The target is the heme-binding protein of Cloacibacillus porcorum.

Target sequence: MAINLEKALQIMTRARLASEKMGVLMSFAIFNDKQDLILFMRMDGSSGESVRLAQLKALTCLKLCENTDNLAYLVNKENGVLRGIRYDNAISLIGGGKLICDNGTIIGAIGVSGGSETQDIEVAAAALVS

Starting minibinder sequence: DDEEKEERKEILRNRFKKRAEVLVELFKEYNDFNEEDYEELIEDIIEFFEDIYPDDPDPEELLDLEEFLRERLYQ

Here is the predicted structure of the unmutated complex.
Amino acid sequence: MAINLEKALQIMTRARLASEKMGVLMSFAIFNDKQDLILFMRMDGSSGESVRLAQLKALTCLKLCENTDNLAYLVNKENGVLRGIRYDNAISLIGGGKLICDNGTIIGAIGVSGGSETQDIEVAAAALVS
Amino acid sequence: DDEEKEERKEILRNRFKKRAEVLVELFKEYNDFNEEDYEELIEDIIEFFEDIYPDDPDPEELLDLEEFLRERLYQ
């Protein structure tokens, strides 16, 4: 079942609170499993780049069926055949994108951008803790 | 219970196969891999699943996934 607006609002509330606690200005995007944008939120003063990257991270999760930090681990593996590969410019392999799942089924994804990669990952993770 | 656990395992198994397929197709589309690279690619993907998801798939499921990847790549 696809993510709905009510669930997306709950996730976004947790994401914003985590970002505020961290003291970082971010942008957040939630897409459903059909890659339709459900909700976008930009904190006042977050960079324009964060607006674009939050959306790309979420869409990357859906296109590749995986969290972007896990994908970064795969393509940065030392001596791996995938190290330094070329890929579509509509893909972002930077941590901060996470799949939203219901009992293992992908129902959507969230993308978080505006802090360091580690900060973006932590906020995305906090947003999905229920 | 055991029935719910088996359904969850089947969902996850299909998700891993889909994830593996998409990764292979995406990377082949933008990179000029040849058959000499396929075994290393399979190894990298299997190791990735083992590192990120140490409890799923289990070792028998990983062997099935490896065969699935090989069939997909060598076609």

Every structure described here, and every gain, loss or lack of change in binding, is a computational estimate rather than a measurement.

## Candidate 1: F33A + D37F

In the starting design, our reference, the binder's loop residue F33 rests against target V81 and L82, and D37 in its second helix touches V81. F33A + D37F is predicted to render the binder far less potent. The complex cannot be modelled with confidence. Alanine probably uncovers a hydrophobic patch, though the bulky F37 could share the blame.

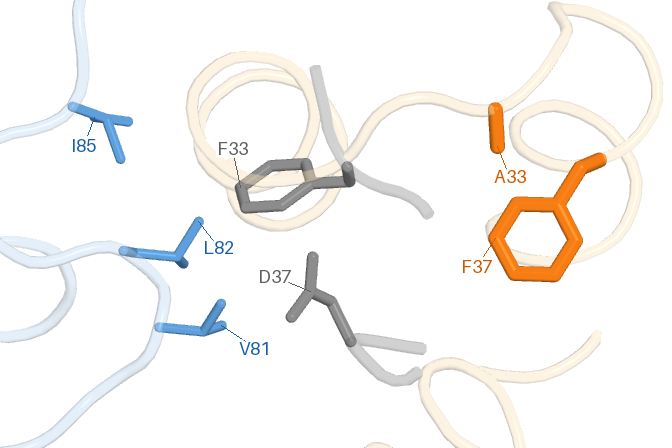
F33A + D37F laid onto the earlier pose near target V81, L82 and I85, with old side chains gray, new ones orange and target residues blue. Each close-up shows one of several predicted models, with close polar atoms joined by dashes; a bond that most other predictions lack is treated as absent in the text.

## Candidate 2: Y53H

Binder Y53, in a loop, lies against target E66 and hydrogen bonds to it. The predicted effect of Y53H on binding is unfavorable. No reliable pose emerges, but histidine is shorter and may not reach the carboxylate as the tyrosine hydroxyl does.

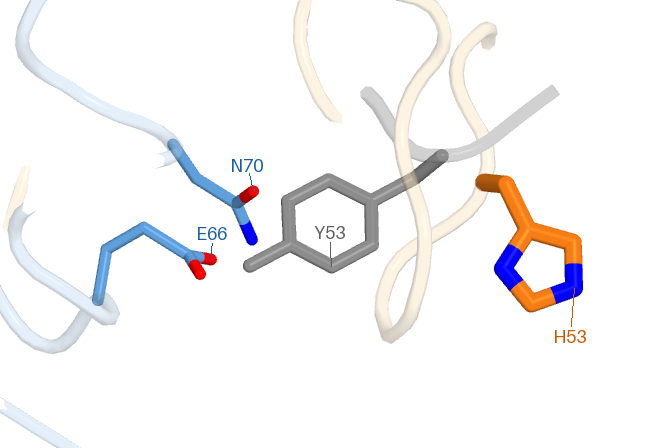
Y53H beside target E66 and N70.

## Candidate 3: N14E + F33Q

Here N14E + F33Q is examined. Binder N14, in the first helix, has no stable contact with the target, while F33 covers target V81 and L82. Predicted binding is diminished, and the binder's placement is uncertain. Polar glutamine seems a poor partner for these aliphatic side chains, although N14E cannot be excluded as a cause.

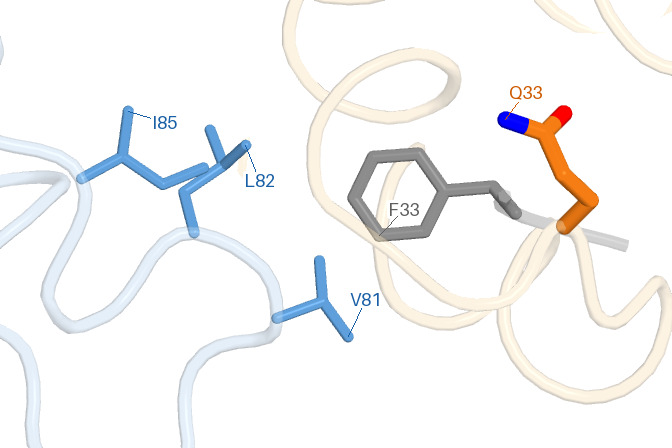
F33Q near target V81, L82 and I85.

## Candidate 4: E40Y + Y53R

Binder E40, in the second helix, leans on target V81, and Y53 bonds to target E66. With E40Y + Y53R, the predicted affinity falls, and no dependable pose is found. Arginine could in principle pair with E66, but a flexible chain may not replace a well-placed ring. Tyrosine might also crowd position 40.

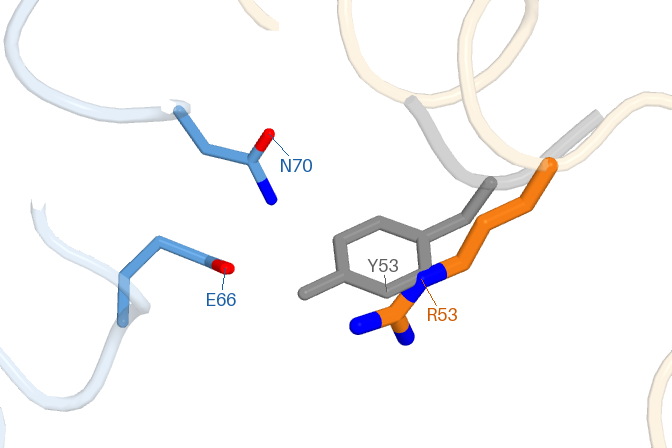
Y53R with target E66 and N70.

## Candidate 5: N31Y + D44L

The binder's loop residue N31 touches target I85 and hydrogen bonds to the backbone of R86. Its D44, in the second helix, forms a salt bridge with target K77 and a hydrogen bond to the V81 backbone. Carrying N31Y + D44L, the binder is impaired in predicted binding. The pose is unresolved, but leucine's side chain can make neither polar interaction, and tyrosine may be too large at 31.

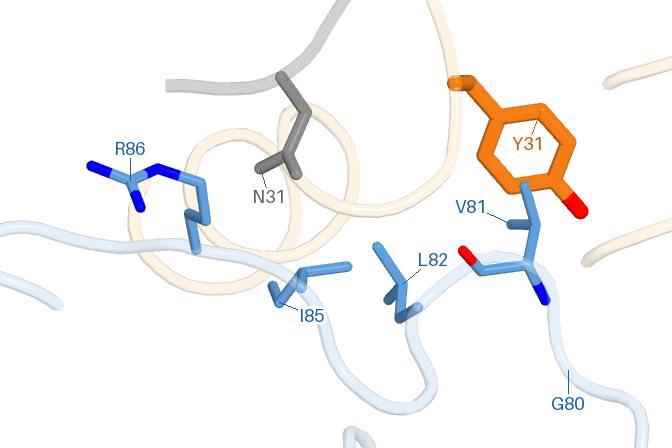
N31Y laid onto the earlier pose, near target G80, V81, L82, I85 and R86.

## Candidate 6: I11K + F33H

Binder I11, in the first helix, only grazes target N103, G104 and T105, while F33 sits on V81 and L82. I11K + F33H renders the binder less potent in the prediction, with no trustworthy pose. Histidine keeps a ring but is more polar. The results with alanine, glutamine and histidine all fit a need for hydrophobic bulk at 33, though each came with another swap.

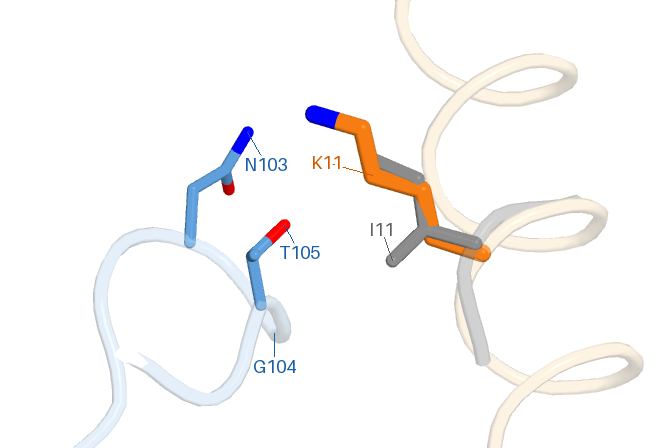
I11K laid onto the earlier pose, by target N103, G104 and T105.

## Candidate 7: F48W

Binder F48, in the second helix, nestles against target E66, N70 and L74. For F48W, the computed effect on binding is unfavorable. The binder no longer settles into a clear position, perhaps because the larger indole does not fit where the phenyl ring did.

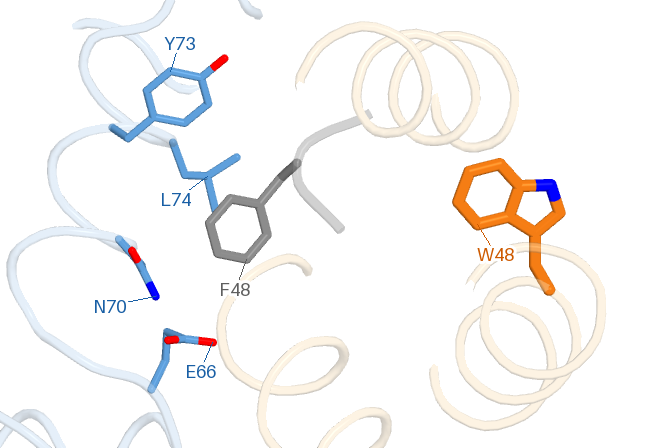
F48W among target E66, N70, Y73 and L74.

## Candidate 8: L26E + Y30W

Next is L26E + Y30W, in the binder's first helix. L26 touches target L64, while Y30 lies against target Y87 and D88 and hydrogen bonds to D88. Modelled binding is diminished.

E26 touches L64 and I85 but brings its negative charge close to D88. W30 contacts G84, I85 and D88, giving up Y87 and the hydrogen bond. Repulsion and the lost bond are both plausible costs.

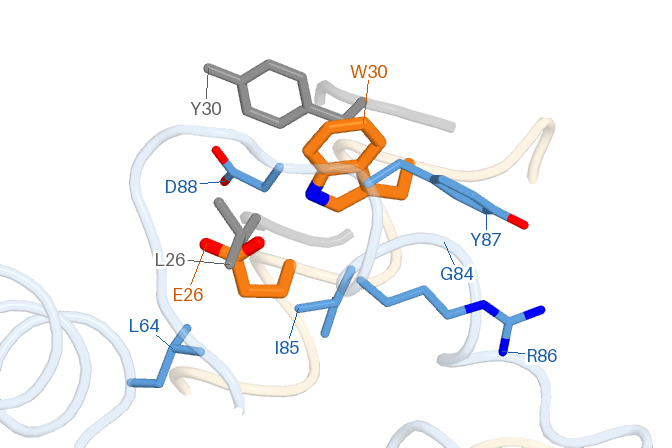
L26E + Y30W with target L64, G84, I85, R86, Y87 and D88.

## Candidate 9: E40A + P57L

Binder E40 touches target V81, and the loop residue P57 has no lasting target contact. With E40A + P57L, the predicted affinity rises, and this candidate becomes the reference.

A40 still meets V81, and L57 stays off the interface. Elsewhere, binder F27 gains target L74, and binder R15 trades contact with I106 for a hydrogen bond to T105. A small nonpolar residue may suit V81 better than glutamate or the earlier tyrosine, but an indirect effect of P57L is also possible.

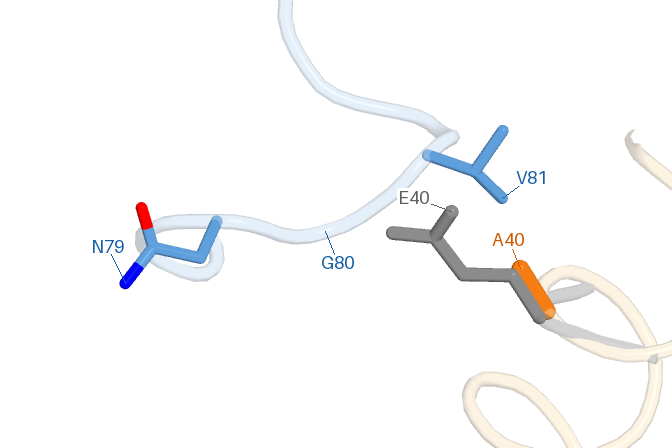
E40A beside target N79, G80 and V81.

## Candidate 10: L26Y

Binder L26 contacts only target L64. Carrying L26Y, the binder is greatly improved in predicted binding, and becomes the new reference.

Y26 keeps L64, reaches target Y87 and I91, and hydrogen bonds to both the side chain and backbone of D88. Binder L23 also gains L64, and binder D51 forms a salt bridge with target K77. Since this swap stands alone, it earns the credit. The ring probably fills hydrophobic space that leucine left open, while the hydroxyl can bond to an aspartate that glutamate would repel.

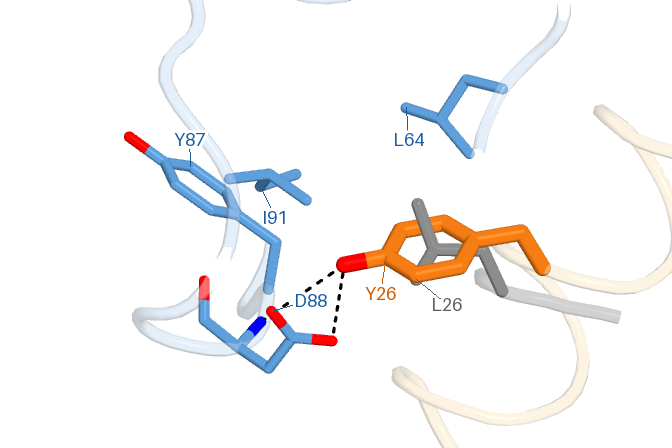
L26Y with target L64, Y87, D88 and I91.

## Candidate 11: F27I + N31E

Binder F27, in the first helix, spans target L74, V75, L82 and I85, and N31 touches I85. F27I + N31E is expected to render the binder less potent.

I27 retains only L82 and I85, and E31 moves to G84. Binder Y26 also loses Y87 and its bond to the D88 backbone. Isoleucine likely lacks the reach to cover this hydrophobic surface, and a charge at 31 may add to the cost.

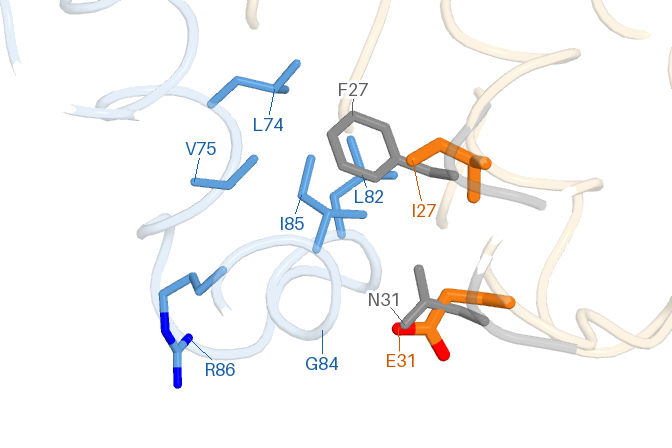
F27I + N31E near target L74, V75, L82, G84, I85 and R86.

## Candidate 12: D32W + D51I

The binder's loop residue D32 makes no consistent target contact. Its D51, in the second helix, touches and hydrogen bonds to target Y73 and pairs with K77. The predicted effect of D32W + D51I is strongly unfavorable.

The binder shifts. W32 lands on target L64 and I85, I51 touches Y73 without polar bonds, and binder R15 loses its hydrogen bonds to N103 and T105. Tryptophan may favor a poorer pose, while isoleucine removes an anchor.

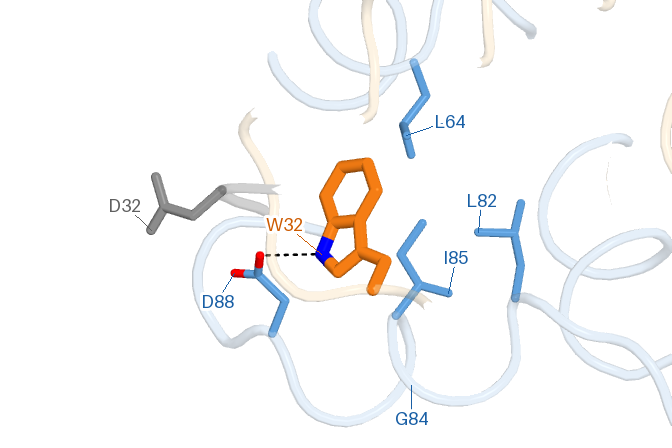
D32W with target L64, L82, G84, I85 and D88, the old binder laid onto the new pose.

## Candidate 13: N31I + D37N

Here N31I + D37N is examined. In the reference, binder N31 touches target I85, and D37 no longer has a stable contact. Predicted binding is enhanced, so both swaps are carried forward into a new reference.

N37 rests on target V81, while I31 only brushes V81, L82 and I85. Binder F27 trades I85 for Y87 and Y30 picks up I85, while Y26 loses Y87 and its D88 backbone bond. Modestly sized, uncharged residues may suit this hydrophobic edge, but the contacts do not clearly explain the gain.

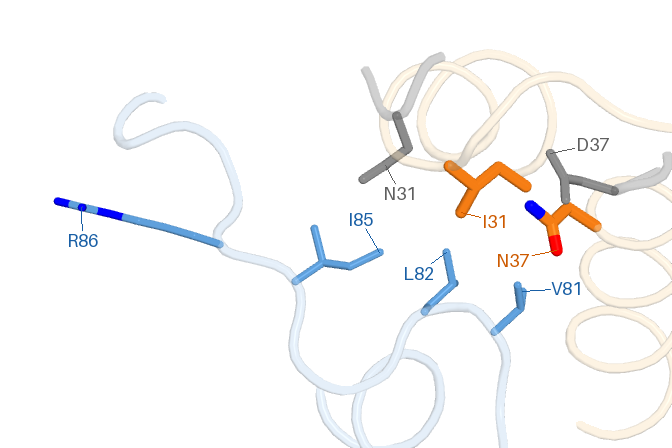
N31I + D37N near target V81, L82, I85 and R86.

## Candidate 14: K18R + L41F

Binder K18, in the first helix, has no regular target partner, and L41, in the second, lies on target V81 and L82. With K18R + L41F, the predicted affinity stays about where it was, and the reference is kept.

R18 remains uninvolved, and F41 touches only L82. Binder A40 loses V81 while I31 settles onto V81 and L82, so the packing seems merely redistributed.

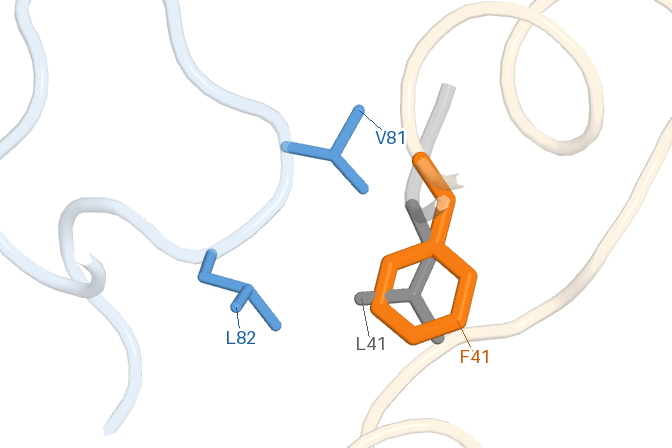
L41F against target V81 and L82.

## Candidate 15: R8L + F48Y

Binder R8 does not steadily engage the target, whereas F48 now contacts target E66, N70, Y73 and L74. Carrying R8L + F48Y, the binder is impaired in modelled binding.

L8 stays clear of the target. Y48 keeps the same neighbors and adds a hydrogen bond to E66, so the contacts do not explain the loss. Burying a hydroxyl may cost more than the bond returns, or R8L may act indirectly.

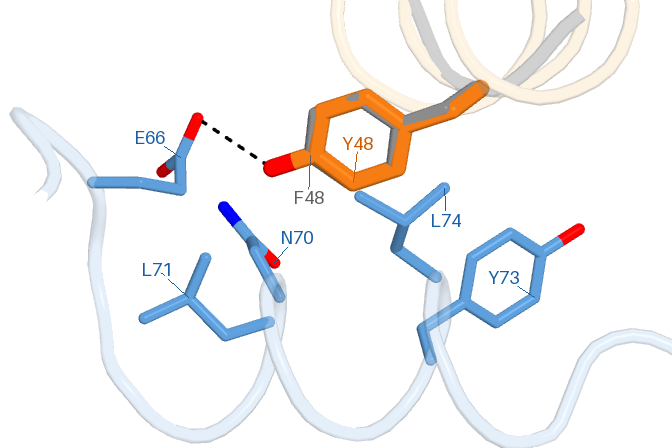
F48Y among target E66, N70, L71, Y73 and L74.

## Candidate 16: F48H + D51I

Binder F48 sits among target E66, N70, Y73 and L74, and D51 touches and hydrogen bonds to Y73. F48H + D51I is predicted to render the binder far less potent.

H48 keeps only Y73 and L74, and I51 scarcely reaches Y73. The pose moves, and binder R15 again loses its bonds to target N103 and T105. Both candidates with D51I shift and suffer large predicted losses, which implicates that swap without isolating it.

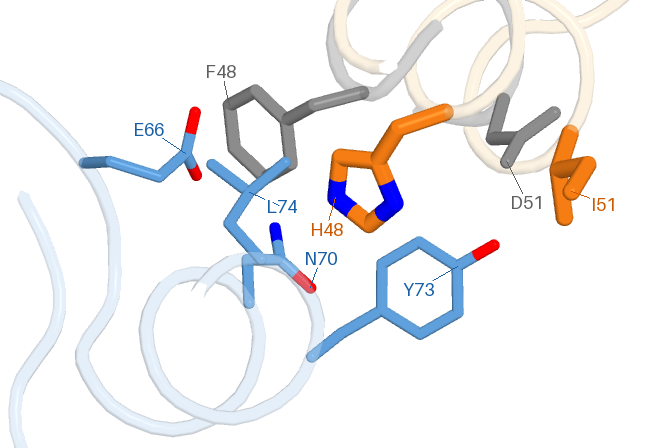
F48H + D51I with target E66, N70, Y73 and L74.

## Candidate 17: D44E + F48Y

Binder D44 touches target K77 and G80 and hydrogen bonds to the V81 backbone, while F48 occupies its site by L74. For D44E + F48Y, the predicted effect on binding is unfavorable.

E44 preserves those contacts and also leans on V81, and Y48 again bonds to E66. The contacts offer no clear cause, but F48Y has now fared worse with different partners, making the hydroxyl the likelier suspect.

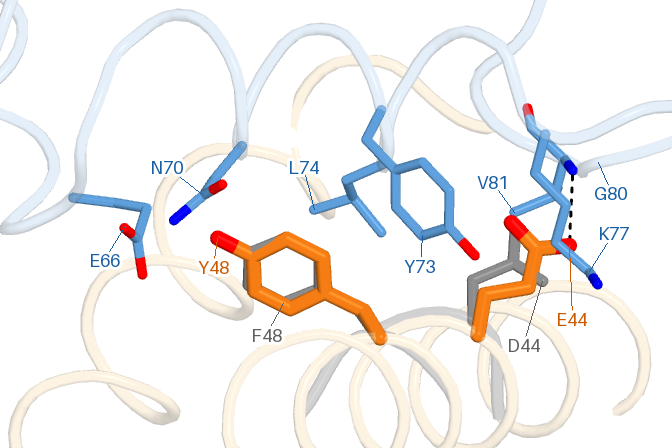
D44E + F48Y with target E66, N70, Y73, L74, K77, G80 and V81.

## What the target wants

The best design is candidate 13, which carries L26Y + N31I + D37N + E40A + P57L. It has a confidently modelled interface and is predicted to bind far better than the start.

Final sequence: DDEEKEERKEILRNRFKKRAEVLVEYFKEYIDFNEENYEALIEDIIEFFEDIYPDDLDPEELLDLEEFLRERLYQ

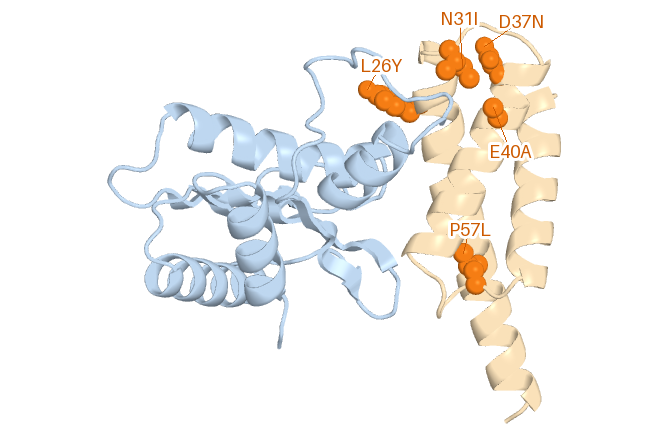
The final complex, with the target pale blue, the binder pale orange and the side chains that differ from the start as orange spheres.

The predictions favor aromatic side chains over the target's hydrophobic surface. The clearest case is tyrosine at binder position 26, against target L64 and I91. Binder F27 covers target L74, V75, L82 and Y87, and Y30 lies on I85 and Y87 and bonds to the D88 backbone. At binder position 48, phenylalanine fares better than any larger or more polar ring tried. Around target V81, the models favor uncharged residues of modest size at binder positions 31, 37 and 40, and accept leucine or phenylalanine at 41.

Polar contacts frame this core. The favored design keeps binder Y53 bonded to target E66, D51 to Y73 and D44 to the V81 backbone. Binder R15 bonds to target N103 and T105, and salt bridges join binder R19 to target E66 and binder E47 to target K77, though those three binder residues were never swapped.

The predictions argue against a negative charge near target D88, smaller side chains at binder positions 27 and 33, aliphatic replacements for D44 or D51, and replacing Y53 with histidine or arginine. Most of these warnings come from paired swaps, so they are less certain than the lessons of L26Y, Y53H and F48W, each tried alone.